Designing a nanobody against an RNA polymerase alpha C-terminal domain-containing protein

The target is a Bradyrhizobium protein containing an RNA polymerase alpha subunit C-terminal domain, and the sequence used may be just one domain of it.

Target: MHVSSGFAQTIELPELSEDADLRILDLEIEKLEKSDTYPYGLTRNKLDKLREAGFATIGQLADATDAELLRIDTIGTKSLNRIKDVVYQAIWM

The binder is a 122-residue nanobody, numbered sequentially along its chain rather than by an antibody scheme.

Starting design: QVQLQESGGGLVQAGGSLRLSCAASGRTSDIYQVGWFRQAPGKEREFVAAVKWSDESSYNADSVKGRFTISRDNAKNTVSLQMNSLKPEDTAVYYCAAIVRSRGDGTYKKYWGQGTQVTVSS

The target's site is largely helical, combining hydrophobic L22, L25, Y88 and W92 with acidic residues such as D26, D63 and D85. Initially, binder Q33, F37, F47, A50 and I99 surround target W92. The binder's CDR3 lies along target L22 and L25, while its Y32 and K52 engage the target's A62–A64 stretch.

All structures here are computed, and each change in binding is a model's judgement of the interface, not a measurement. Every variant is built on and compared with the baseline, the best design so far.

1. If Y59→F and Y111→Q go ahead, the baseline is predicted to be roughly matched as a binder, so it stays. In CDR2, F59 keeps the tyrosine's packing on target D85 and Y88 and adds M93, suggesting that the hydroxyl is dispensable in this pose. In CDR3, Y111 only grazes target E18, and Q111 makes no lasting contact.

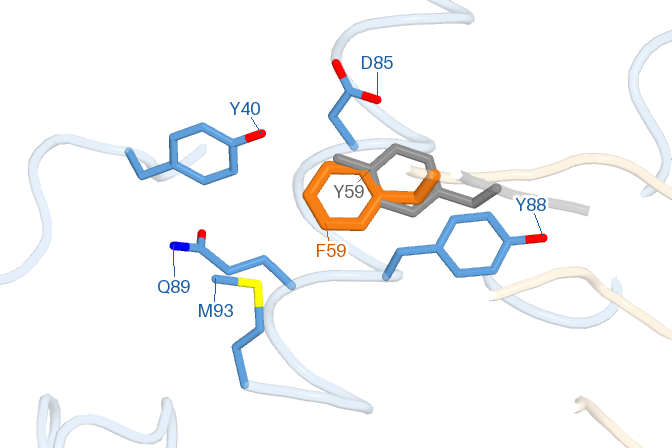
Y59→F near target D85, Y88 and M93, with the old side chain gray, the new one orange and target residues blue. Dashes in these pictures mark polar contacts in a single prediction; the description keeps to bonds found in a majority of the models.

2. In the presence of Q33→Y and S57→L, predicted binding appears greatly diminished. Q33 in CDR1 packs on and hydrogen-bonds to target W92, while S57 in CDR2 brushes Y88. Both replacements are bulkier and may crowd these rings, but the variant has no reliable pose in which to check.

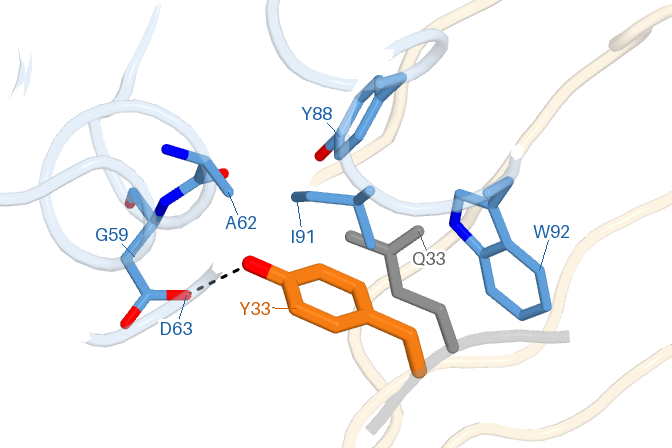
Q33→Y with target A62, D63, Y88 and W92.

3. Introduced together, G35→N, K110→S and Y111→F are a major setback for predicted binding. G35 in CDR1 lies just at target W92, where a side chain may not fit, and serine may be too short to copy the packing of CDR3's K110 on target L22. Y111 is peripheral. The docking becomes uncertain, leaving the cause open.

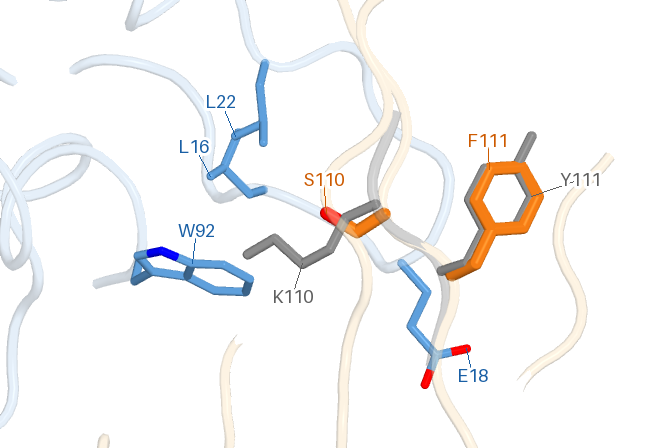
K110→S and Y111→F laid onto the earlier pose, with target E18, L22 and W92.

4. The variant with Y32→H and I99→L is set against the baseline, and its predicted binding is inferior. Y32 in CDR1 packs on target L25 and D63 and hydrogen-bonds to D63, while I99 in CDR3 bridges target L22 and W92. A shorter ring or different branching could loosen these fits, though no dependable pose emerges.

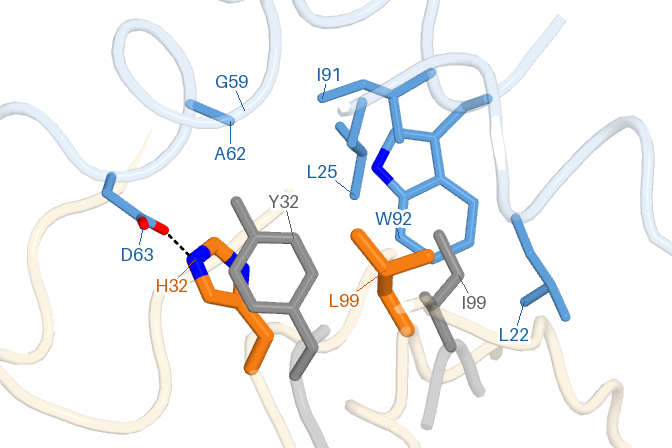
Y32→H and I99→L with target L22, L25, D63 and W92.

5. If Q33→F and K110→N go ahead, the baseline is expected to remain the better binder. Phenylalanine cannot supply Q33's hydrogen bond to target W92, and asparagine offers less hydrocarbon than lysine to target L22. The model cannot place this variant with confidence, so both explanations are tentative.

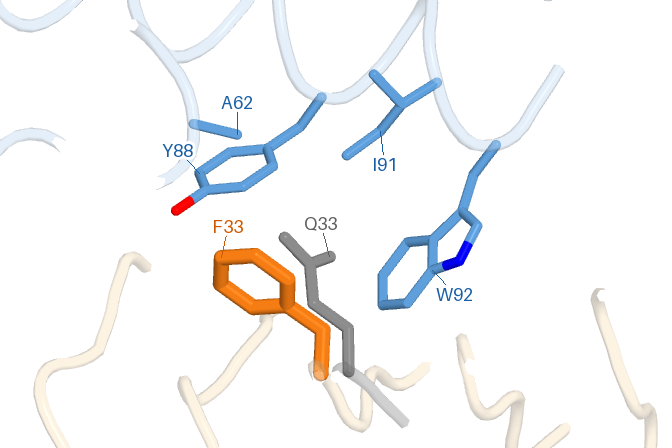
Q33→F with target A62, Y88, I91 and W92.

6. With Y32→K and Y111→F, modelled binding appears diminished. K32 forms a salt bridge with target D63 but gives up the packing on L25, and F111 has no steady contact. Binder I99 and Y108 leave target L22, and binder D55 approaches the like-charged target D66. The salt bridge apparently cannot offset these changes.

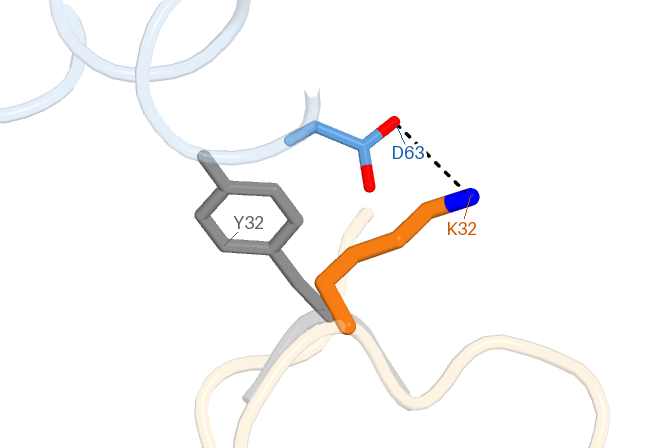
Y32→K beside target D63, with the old binder laid onto the new pose.

7. In this binder, S57→F with K110→N is a severe setback for predicted binding. A large ring replaces the serine next to target Y88, and the lysine resting on target L22 is shortened. With no trustworthy pose, we cannot tell which matters more.

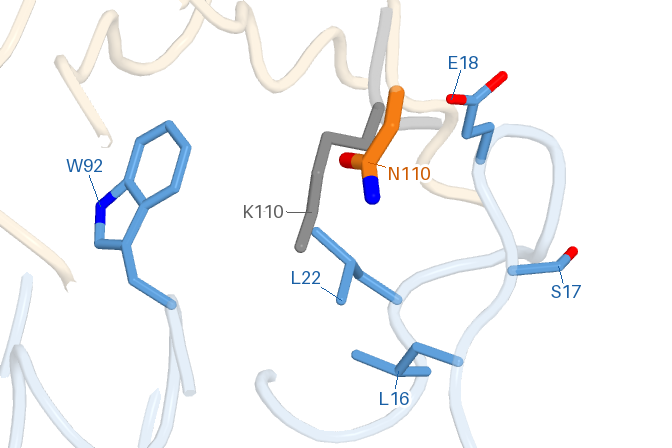
K110→N laid onto the earlier pose, with target E18, L22 and W92.

8. Set against the baseline, the variant with E56→D and Y108→V shows superior predicted binding and replaces it. Position 56 in CDR2 has no steady contact either way. In CDR3, V108 keeps the backbone hydrogen bond to target L22 and packs on I24 and L25 instead of L22 and L25. The pose shifts, adding backbone hydrogen bonds from binder G106 to target L25 and binder S58 to target K84. The smaller side chain may let the loop settle closer.

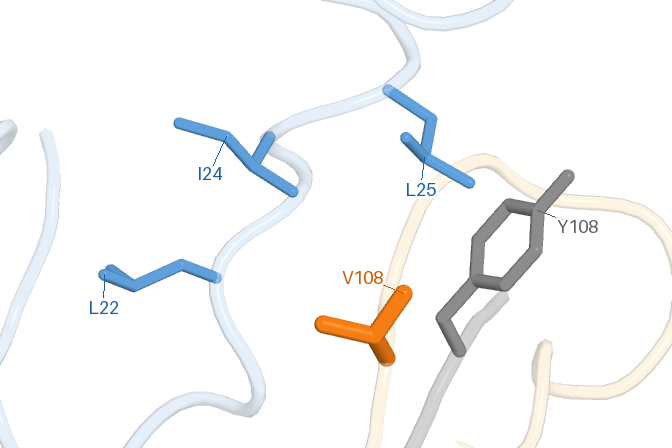
Y108→V with target L22, I24 and L25.

9. If V108→W and K110→R go ahead, the baseline is predicted to stay the better binder. W108 packs on target L22 and L25 but lacks the backbone bond to L22. R110 moves from target W92 to L22 and hydrogen-bonds to the I91 backbone. In the shifted pose, binder Y32 loses its packing on target L25 and its bond to D63, which may outweigh the gains.

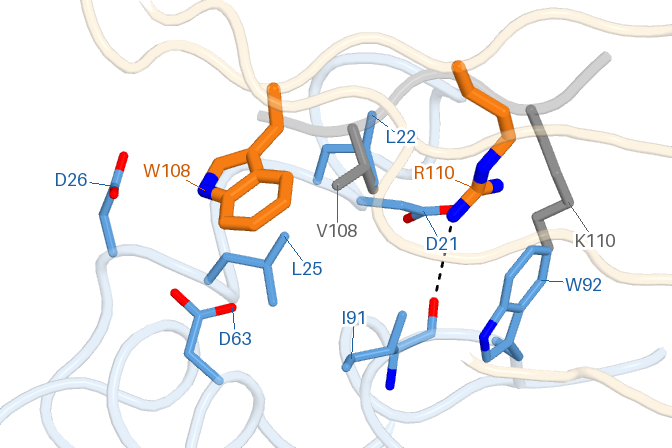
V108→W and K110→R with target L22, L25, I91 and W92.

10. In the presence of V108→W, K109→R and K110→R, predicted binding appears sharply diminished. W108 and R110 behave as in the previous variant, while CDR3's R109 skims target D19, A20 and L22 instead of D21. Binder R101 switches its salt bridge from target D63 to D26, and binder G106 loses its backbone bond. These contacts do not readily explain so large a drop.

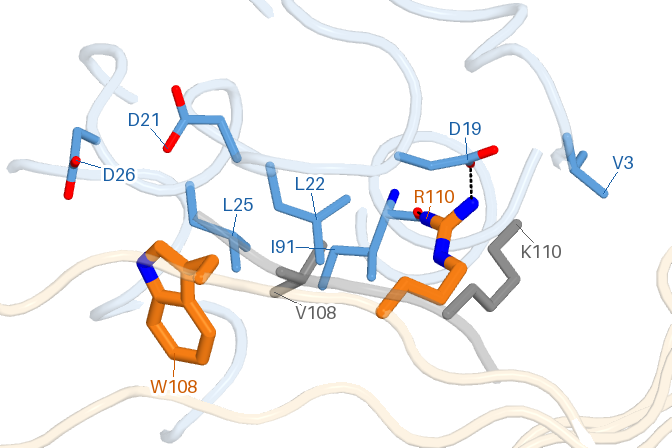
V108→W and K110→R with target D19, L22, L25, D26 and I91.

11. Introduced as a pair, D55→G and V108→W are a setback for predicted binding. Neither residue at CDR2 position 55 holds the target. W108 packs on target L22 and L25, but the pose moves and the backbone bonds of binder residues 58, 106 and 108 disappear. New hydrogen bonds from binder S57 to target Y88 seem insufficient compensation.

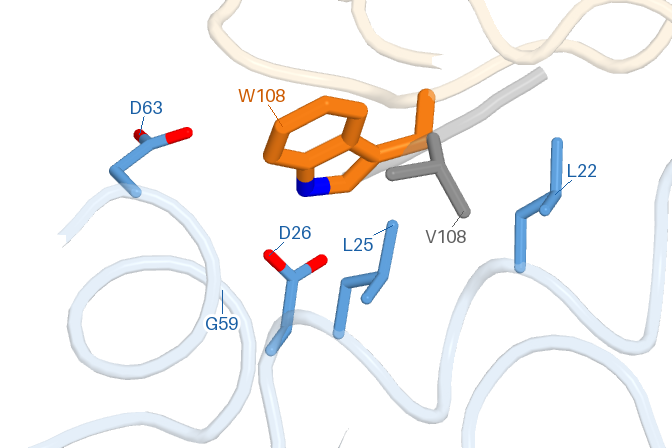
V108→W with target L22, L25 and D26, the old binder laid onto the new pose.

12. When the variant with Y32→I and V108→H meets the baseline, its computed binding is inferior. I32 packs on target A62 and D63, giving up L25 and the hydrogen bond. H108 touches target L25 and G59 but lacks the backbone bond to L22. Binder K52 gains a salt bridge with target D66, yet the loosening of CDR3, including G106, may count for more.

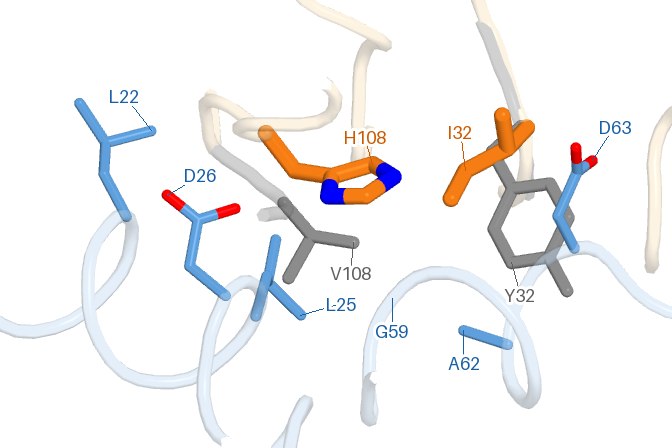
V108→H and Y32→I with target L22, L25, A62 and D63, the old binder laid onto the new pose.

13. If K52→F and T107→I go ahead, the baseline is predicted to be by far the better binder. K52 in CDR2 hydrogen-bonds to the target backbone at A62, D63 and A64, whereas F52 merely grazes Y88. In CDR3, T107 packs on target D21, L22 and R23, and I107 only on L22. Both positions shed contacts with little in return, a plausible cause.

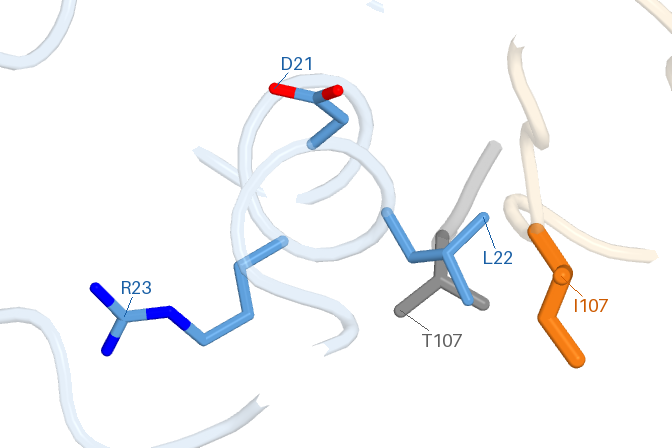
T107→I with target D21, L22 and R23.

14. With Y32→W and V108→R present, predicted binding appears diminished. W32 keeps target L25 and the hydrogen bond to D63, and reaches A62 and I91. R108 packs on target L22 and L25 but forms no salt bridge. The pose shifts, and losing the backbone bonds at binder positions 106 and 108 may cancel any benefit of the larger ring.

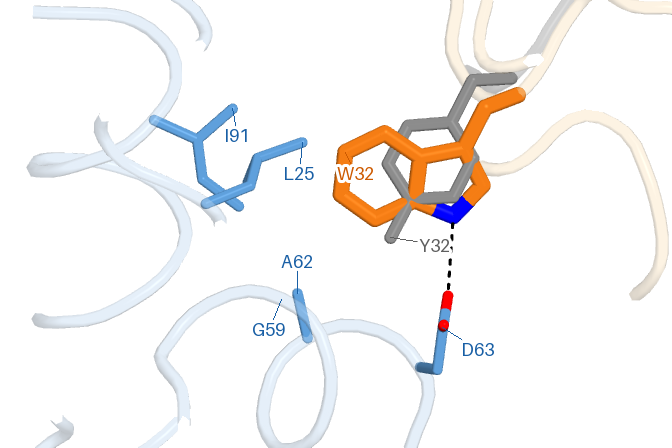
Y32→W with target L25, A62, D63 and I91.

15. Introduced into this binder, Y32→L and K52→L are a large improvement for predicted binding, and the variant becomes the baseline. L32 packs only on target D63, and L52 trades the lysine's hydrogen bonds for packing on T65. The binder repositions, losing the backbone bonds at 106 and 108, while its Q33 gains hydrogen bonds to target Y88 and the A62 backbone, plus packing on Y88. Compact leucines may allow this new fit, though neither is tested alone.

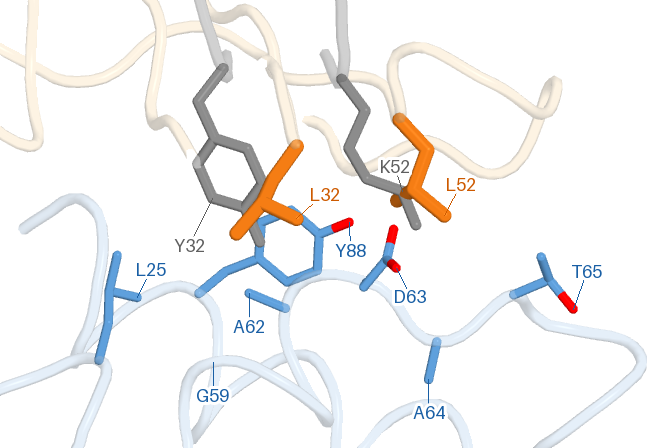
K52→L and Y32→L with target A62, D63, T65 and Y88.

16. The variant with D55→G, V108→W and K109→R is compared with the baseline, and its predicted binding is superior, so all three carry forward. V108 had no steady contact left. W108 packs on target L22 and L25, largely taking over from position 109, and hydrogen-bonds to D26. G55 withdraws from target T65, while binder L32 gains target L25 and A62. All three mutations appeared in unsuccessful variants earlier, so their value probably depends on their partners and the pose.

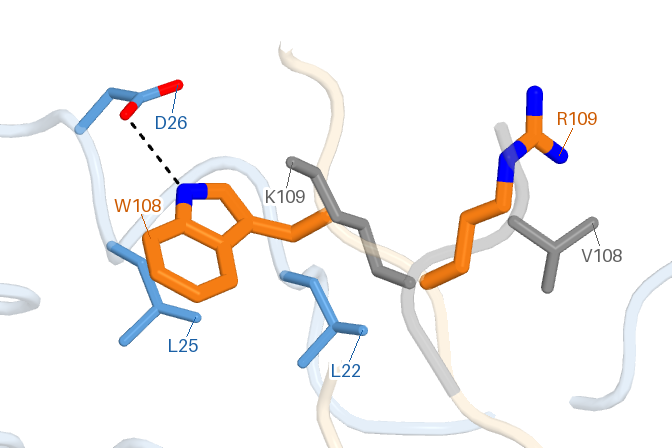
V108→W with target L22, L25 and D26, the old binder laid onto the new pose.

17. If A97→D and R101→N go ahead in CDR3, the baseline is expected to be much the better binder. A97 sits at the edge of target W92, whereas D97 puts a negative charge near target D21. N101 exchanges the salt bridge with target D26 for a hydrogen bond to D63. Binder F37 also loses target W92 as the pose moves. Making the loop more negative probably suits this acidic surface poorly.

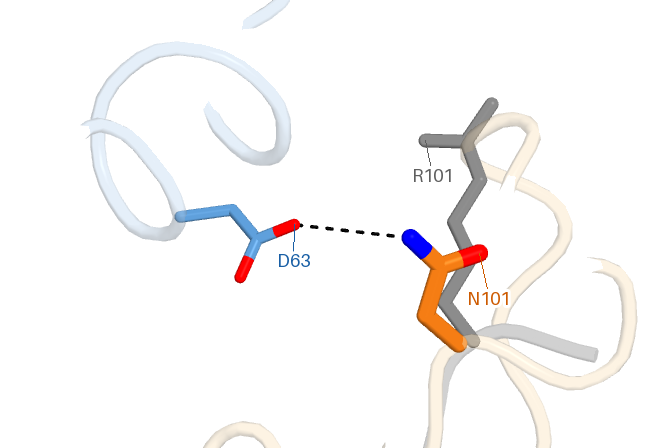
R101→N beside target D63, with the old binder laid onto the new pose.

The best design is variant 16, which carries Y32→L, K52→L, D55→G, E56→D, Y108→W and K109→R. It is predicted to bind far better than the start, with a confidently modelled interface.

Final design: QVQLQESGGGLVQAGGSLRLSCAASGRTSDILQVGWFRQAPGKEREFVAAVLWSGDSSYNADSVKGRFTISRDNAKNTVSLQMNSLKPEDTAVYYCAAIVRSRGDGTWRKYWGQGTQVTVSS

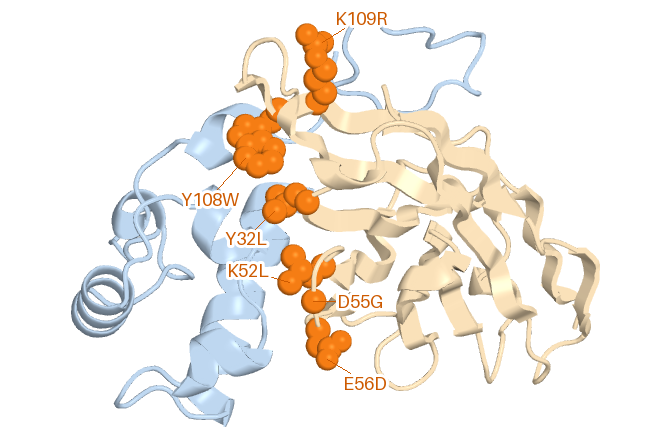
The final complex, with the target pale blue, the binder pale orange and side chains that differ from the start as orange spheres.

What does this target want? The predictions favor a mostly hydrophobic cradle for target W92, Y88 and M93, built from binder F37, F47, A50, Y59 and I99, with Q33 adding hydrogen bonds. They favor leucines together at binder positions 32 and 52, against the target's A62–T65 stretch. In that pose, binder W108 and K110 cover the target's L22 and L25 patch. Around the rim, binder R45 and R101 pair with target D19 and D26, and small polar S54 and S57 hydrogen-bond to target D63 and D66.

The predictions disfavor variants with aromatics at binder position 33, bulk at 57, replacements for K110, or a more negative CDR3. Each was tested only within a combination of mutations, so these are cautions rather than rules.